# Side-chain replacements in a minibinder against a rosid Rubisco LSMT substrate-binding domain-containing protein

Target sequence: MMEVKSARGKGKGVPQSLRALARILSCTTPQDLDHLVTEAGQTDGRLARRPLQDMNKEIQAHQMLSSLFIRLIEERNTTLMSLDSRDSSSLCERLPVRKQMAQDLLHGELRILKSASAWLENYCFSLT

Starting binder: MSEEELRELVEEALETNFEEIKGTLPSPEEVKERLRRQRRVIRRFFAGEPFAPIARYAEEFFRRKMEALERS

Modelled complex:
């Protein structure tokens, strides 16, 4: 399950904390970082809950996140392909319930990661 | 998202950022100063719940990178 940990265990798209981190990392100059700190001092200071005023940096932040989610998707697909292998007779063939549980977990994670990736792409498109 | 997956995303984002900074800035001292500034901003923005895990992961990353840079 691809959620930021919460009391209810719910996950919705991309965690707000990752978006805030990505926004901070998209501020590439000392001036950008100083402006961000000043903006935080004028609000509650906990996160950049608002889109960055520079829409190019807002897009860049979310494109960075999109590439990270795509990489996680690729890693999960690679693991699924290795679990589908029939060449190991002494390991996975002896424990078919564990193999099926691992496959089910990976499919569930992939569904969530793909939903987050789609949300990120749509968000970036909406800003252009 | 499990805690381990969140840590993986945070560390990979920070590592990608570190490599961009190294490729962009001409000296180790400028790299260190940029990292110190980012560390301060992240501490300020991620204090408290629900963001405390990201602050912890980022702090561990910056500590390791700063120590490595000072040894080199």
């Amino acid at each position: 399950m691809m959620e930021v940990k919460s009391a209810r265990g719910k996950g919705k798209g991309v965690p707000q904390s990752l978006r805030a981190l990505a926004r901070i990392l998209s501020c590439t100059t000392p001036q950008d970082l100083d402006h961000l700190v000043t903006e935080a001092g004028q609000t509650d200071g906990r996160l950049a809950r608002r889109p960055l005023q520079d829409m190019n940096k807002e897009i860049q932040a979310h494109q960075m996140l999109s590439s990270l989610f795509i990489r996680l998707i690729e890693e999960r697909n690679t693991t699924l392909m290795s679990l589908d292998s029939r060449d190991s007779s002494s390991l996975c063939e002896r424990l078919p319930v564990r193999k099926q549980m691992a496959q089910d977990l990976l499919h569930g994670e992939l569904r969530i990661l793909k939903s987050a990736s789609a949300w990120l792409e749509n968000y970036c498109f909406s800003l252009t | 998202m499990s805690e381990e997956e969140l840590r993986e995303l945070v560390e990979e984002a920070l590592e990608t950022n570190f490599e961009e900074i190294k490729g962009t800035l001409p000296s180790p001292e400028e790299v260190k100063e940029r990292l110190r500034r980012q560390r301060r901003v992240i501490r300020r923005f991620f204090a408290g719940e629900p963001f405390a895990p990201i602050a912890r992961y980022a702090e561990e990353f910056f500590r390791r990178k700063m120590e490595a840079l000072e040894r080199s």

All structures and outcomes here are computed, so they describe predicted interface quality and rest on no experiment.

## E3I

Binder E3, in helix 1, has no lasting contact with the target. Its replacement by isoleucine underperforms the starting design by a wide margin in silico, leaving no reliable pose. The contacts do not explain this, and the starting design stays.

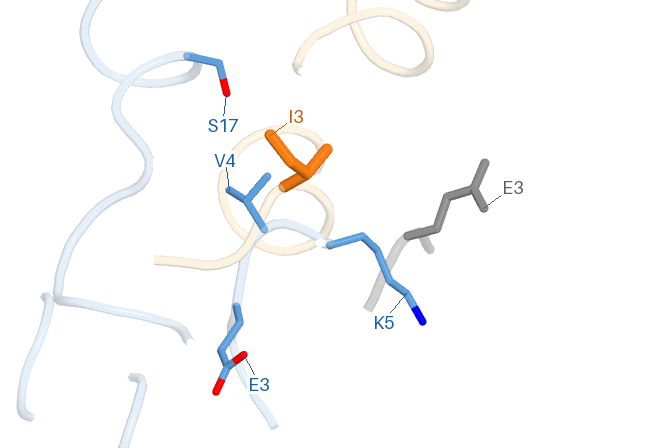
E3I near target E3, V4, K5 and S17, with the old side chain gray, the new one orange and target residues blue. Each close-up shows one of several predicted models, with close polar atoms joined by dashes; the description keeps to bonds found in a majority of the models.

## E12R/L14P/F45L/A47I

In binder helix 1, E12 lies against target L68 and forms a salt bridge with R71, while L14 touches target L25. Binder F45, in helix 2, meets target I24, L47 and A48, and loop residue A47 has no steady partner.

The mutant badly underperforms in silico and cannot be placed confidently. Arginine may repel target R71 and proline may disrupt the helix, but neither effect is isolated.

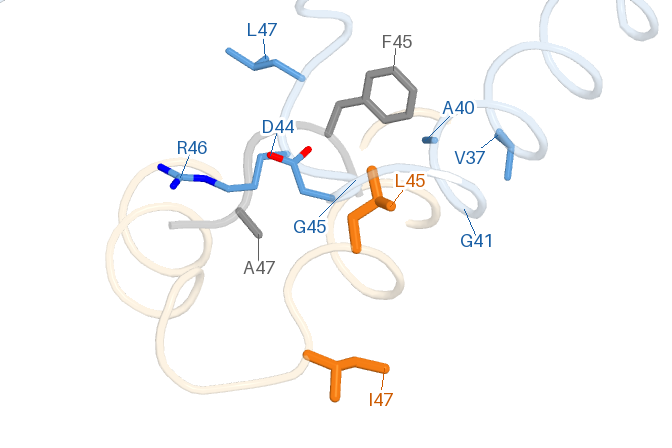
F45L and A47I near target V37, A40, R46 and L47.

## L9Q/F46H

Binder L9 sits among target L18, L68, F69 and L72, and binder F46 covers target S17, A20, L21 and I24. In silico, this pair of replacements heavily underperforms. No dependable pose emerges, perhaps because both put polar groups against largely nonpolar surfaces.

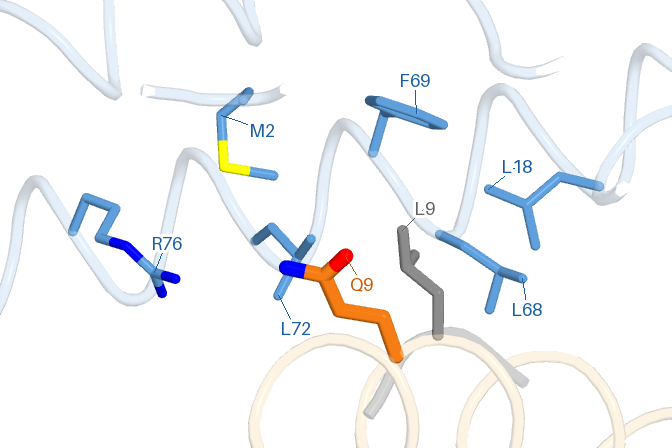
L9Q near target L18, L68, F69 and L72.

## E8D/V41I/F46Y/F51W

Binder E8 touches target L72, close to the like-charged E75. Binder V41 meets target I24, L33 and V37, F46 covers the patch around target L21, and loop residue F51 touches target S17.

The mutant underperforms in silico, and its pose shifts. D8 loses contact, I41 keeps only target L33, Y46 just grazes target A20 and I24, and W51 finds target R46. Thinner packing may account for the decline.

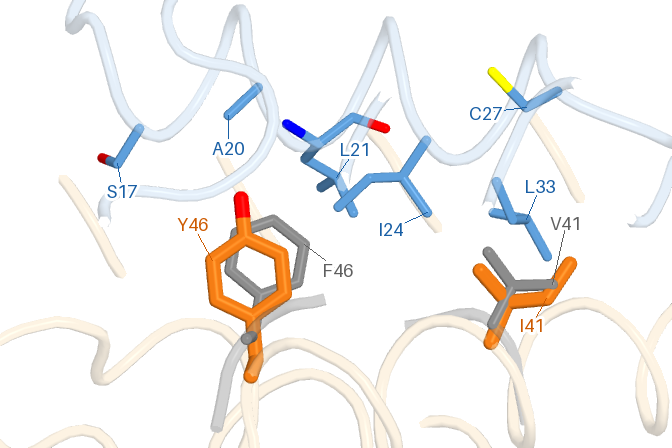
F46Y and V41I near target A20, L21, I24 and L33.

## N17G

Binder N17, in helix 1, rests against target L25. With glycine here, the design underperforms severely in silico and has no trustworthy pose. Glycine removes the side chain and favors helices poorly, and either could matter.

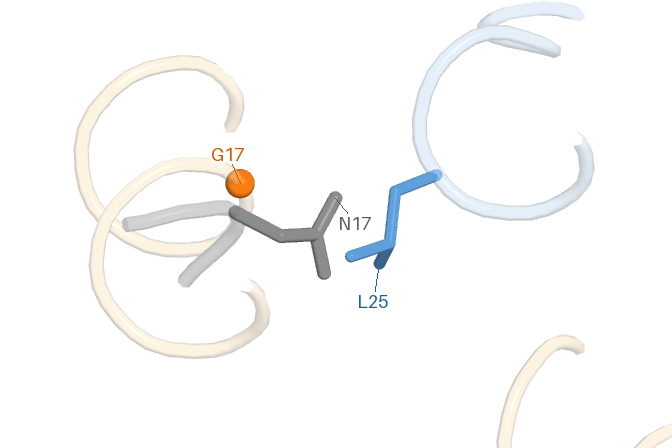
N17G beside target L25.

## E8F/L9V/A13F/R44K

Binder E8 and L9 both touch target L72, with L9 also reaching L18, L68 and F69. Binder A13 only brushes target L25, M64 and L68, and binder R44 skims target V37, A40 and G41.

In silico the combination greatly underperforms, again without a credible pose. Valine may underfill the site at position 9, or phenylalanine may crowd position 13. The starting design remains the best design so far.

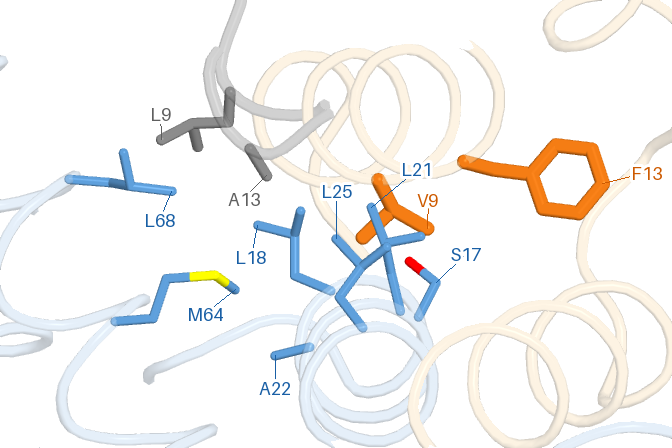
A13F and L9V near target L18, L21, L25, M64 and L68.

## A13R

The methyl group of binder A13 scarcely reaches target L25, M64 and L68. Arginine outperforms it in silico, and this mutant becomes the best design so far.

R13 packs against those same residues, which suggests that its long aliphatic stem fills space alanine left empty. Binder L14, V41 and R44 gain target L21, L36 and A40 respectively, while binder L9 loses target L68.

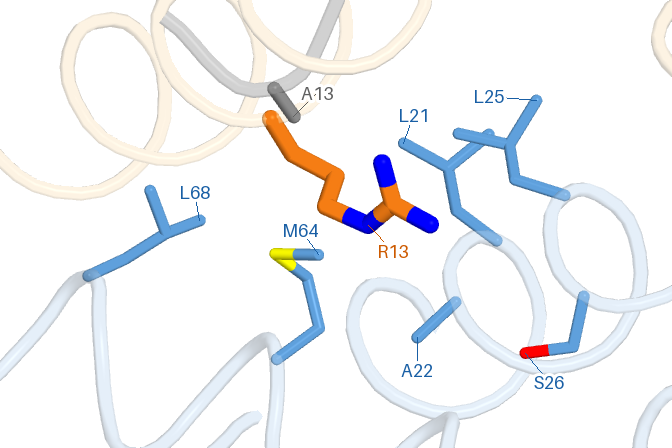
A13R among target L21, A22, L25, M64 and L68.

## R13L/F45A

Binder R13 lies on target L25, M64 and L68, while binder F45 spreads over target I24, L36, A40, G45, L47 and A48. The mutant outperforms the best design so far in silico, and both replacements carry forward.

L13 keeps arginine's partners and adds target L21, A22 and L65, plausibly because a branched, uncharged side chain suits this hydrophobic pocket. A45 retains target L47 and makes a backbone hydrogen bond to target R49. Binder L14 and I54 lose target L21. The credit cannot be divided between the replacements.

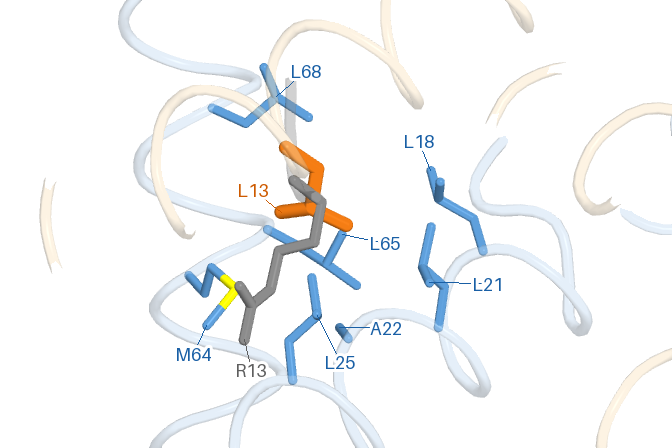
R13L among target L21, A22, L25, M64, L65 and L68.

## E8R

Binder E8 now forms a salt bridge with target R76. Reversing its charge leaves in silico performance about level, and the replacement is not kept. R8 finds no steady partner, while binder L9 loses target F69 and binder L13 loses target L68. The bridge appears dispensable.

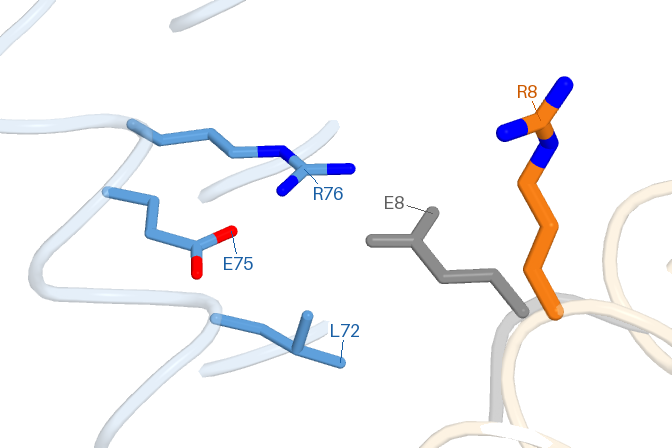
E8R near target L72, E75 and R76.

## E8V/F46Y

Binder E8 pairs with target R76, and binder F46 lies on target S17, A20 and L21. The mutant matches the best design so far in silico without displacing it.

Y46 hydrogen-bonds to the backbone of target S17 and L21 and packs against S17 and R49. V8 makes no lasting contact, and binder T16 loses a hydrogen bond to target R71. Gains and losses may cancel.

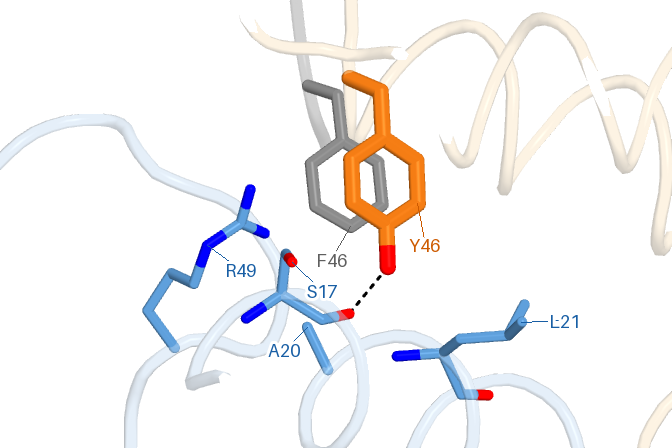
F46Y near target S17, A20, L21 and R49.

## E8D

This replacement shortens binder E8, the partner of target R76, while preserving its charge. In silico, little changes, so E8 stays. D8 has no steady contact, which again suggests that the bridge contributes little.

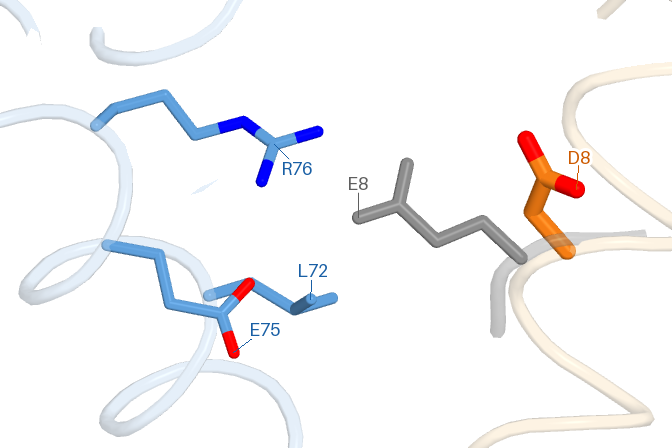
E8D near target L72, E75 and R76.

## R37Y

Binder R37, in helix 2, leans on target P30 and L33. Tyrosine performs on a par with it in silico and is not adopted. The ring touches the same residues, apparently adding no useful surface, and binder L13 loses target L68.

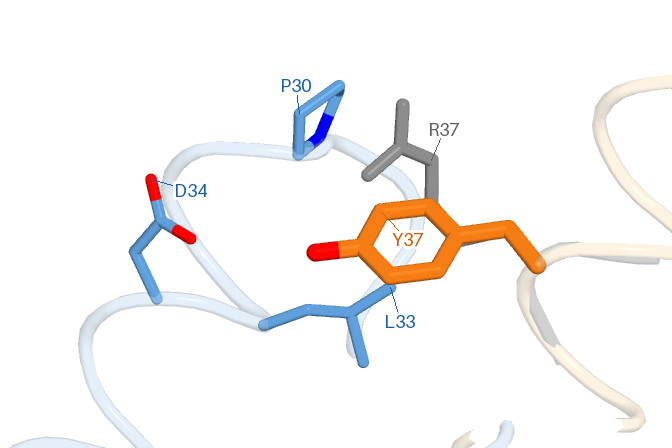
R37Y near target P30, L33 and D34.

## N17Q/R44E

Binder N17 touches target L25, and binder R44 touches target L47. The mutant draws level in silico, so the best design so far stands.

Q17 preserves the contact with target L25, while E44 only grazes target L47. Binder E8, R37 and F46 lose target R76, P30 and S17 respectively, evidently at little net cost.

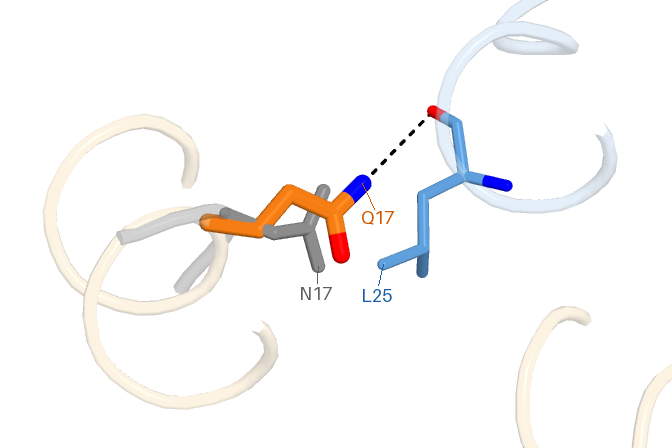
N17Q beside target L25.

## R44M/E49Q

Binder R44 rests on target L47, and binder E49 sits in a loop without a steady partner. Performance in silico is essentially unchanged, and neither replacement is retained. M44 touches target V37 as well as L47, and Q49 stays unengaged. Neither original charge seems essential.

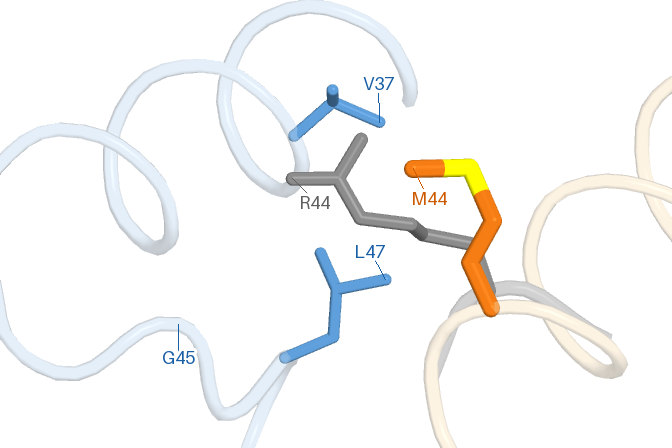
R44M near target V37, G45 and L47.

## F46Y/F51Y

Binder F46 contacts target S17, A20 and L21, while binder F51 just brushes target M1. Adding a hydroxyl to each ring yields an approximate tie in silico, and the phenylalanines stay.

Y46 again hydrogen-bonds to the backbone of target S17 and L21, Y51 has no steady contact, and binder V41 gains target L47. The new bonds may only repay the cost of taking a hydroxyl out of water.

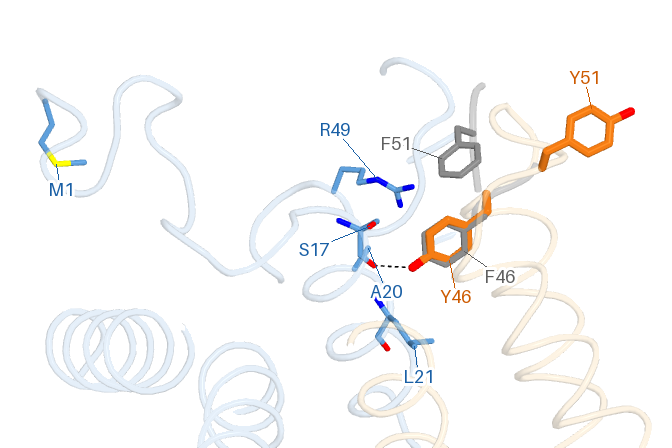
F46Y and F51Y near target M1, S17, L21 and R49.

## E8R/R37F/V41I/I42V

Binder E8 pairs with target R76. Along binder helix 2, R37 touches target P30 and L33, V41 touches target I24 and L33, and I42 touches target L21 and I24. This mutant outperforms in silico and takes over as the best design so far.

F37 extends across target C27, T28, T29, P30 and L33. I41 keeps valine's partners, V42 keeps only target I24, and R8 pairs with target E75, though close to the like-charged R76. Binder Q38 gains a hydrogen bond to the backbone of target L25, and binder L14 and I54 regain target L21. Binder V10 loses target L21, and binder L13 loses target L68.

The broader packing of F37 is a plausible contributor. However, tyrosine there was neutral alone, as was E8R, so the gain may depend on the combination.

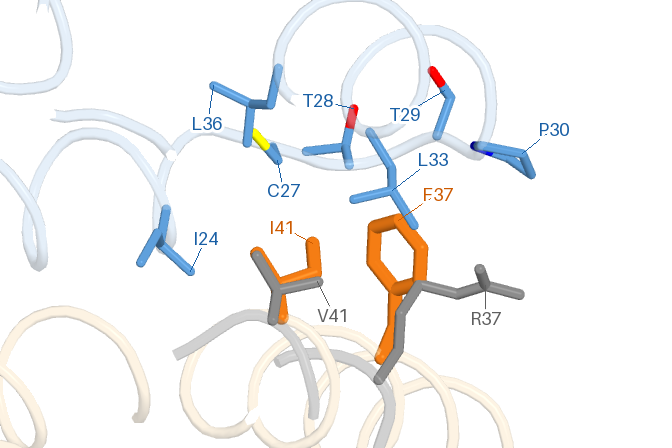
R37F and V41I near target I24, C27, T28, T29, P30 and L33.

## E5K/L9F/V42Y/F46N

Binder E5 lies near the like-charged target E109, and binder L9 packs against target L18, L68 and F69. Binder V42 touches target I24, and F46 now rests on target R49.

The mutant underperforms drastically in silico, with no convincing pose, and is dropped. Lysine could relieve the repulsion, but larger rings at positions 9 and 42 may crowd the interface.

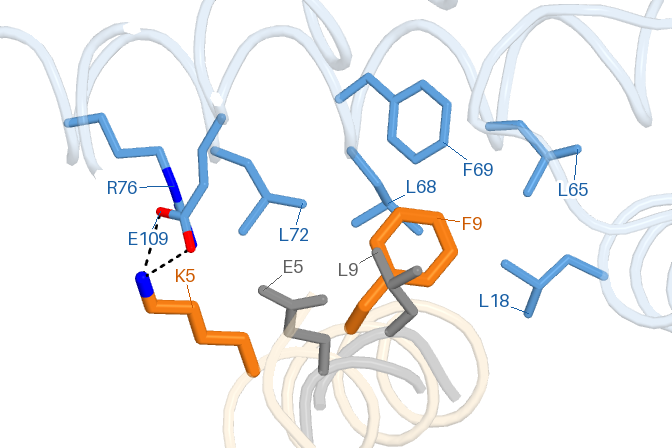
L9F and E5K near target L18, L68, F69 and E109.

## E5P/F37V

Binder E5 neighbors target E109, and binder F37 covers target C27 through P30, along with L33. In silico, the pair far underperforms the best design so far and is discarded.

P5 has no steady contact, and V37 only skims target L33. Binder Q38 loses its hydrogen bond, and binder L14 and I54 lose target L21, although binder L9 gains target L72 and V42 gains target L21. Losing the ring is a likely cause, but proline may also disturb helix 1.

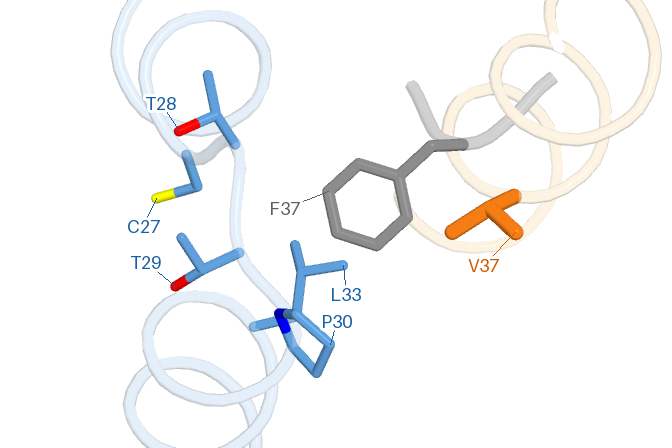
F37V near target C27, T28, T29, P30 and L33.

## L6K/L9F/L13Q/F46L

Binder L6 has no lasting target contact, L9 meets target L18, L68 and F69, and F46 touches target R49. Binder L13 nestles among target L18, L21, A22, L25, M64 and L65.

The mutant sharply underperforms in silico and yields no reliable pose. Burying glutamine's amide in a hydrophobic pocket is probably costly, though the other replacements may contribute.

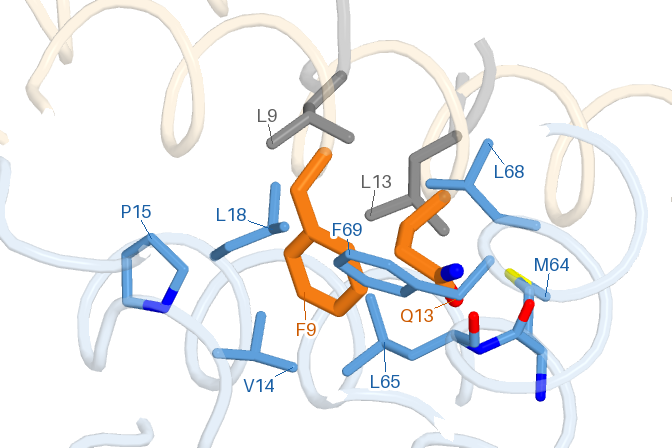
L13Q and L9F near target L18, M64, L65, L68 and F69.

## The best design overall

The best design is E8R/A13L/R37F/V41I/I42V/F45A, which far outperforms the starting design in silico and has a confidently predicted interface.

Its sequence: MSEEELRRLVEELLETNFEEIKGTLPSPEEVKERLRFQRRIVRRAFAGEPFAPIARYAEEFFRRKMEALERS

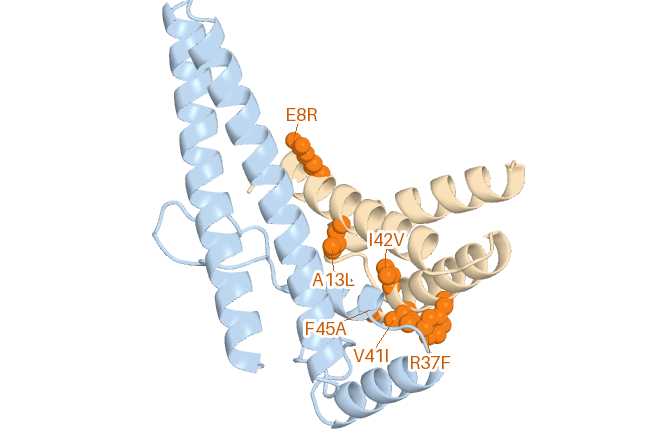
The whole complex, with the target pale blue, the binder pale orange and side chains that differ from the start as orange spheres.

## What this target wants from a binder

The predictions favor hydrophobic packing from binder helices 1 and 2. Position 13 needs more reach than alanine offers, and leucine suits the pocket around target L21, L25, M64 and L65. Leucine also suits position 9, against target L18, L68 and F69. Every mutant that changes it loses the pose, though always alongside other replacements.

In helix 2, the favored combination is phenylalanine at 37 over target C27 to L33, aliphatic side chains at 41 and 42 against target I24, and alanine at 45 beside target L47. Position 46 accepts phenylalanine or tyrosine. Binder E12 and T16 make polar contacts with target R71, and binder Q38 bonds to the backbone of target L25. Positions 8 and 44 tolerate varied chemistry.

The predictions argue against glycine at 17 and isoleucine at 3, each damaging alone. Evidence from combined replacements also cautions against proline in helix 1, glutamine or phenylalanine at 9 or 13, and valine at 9 or 37.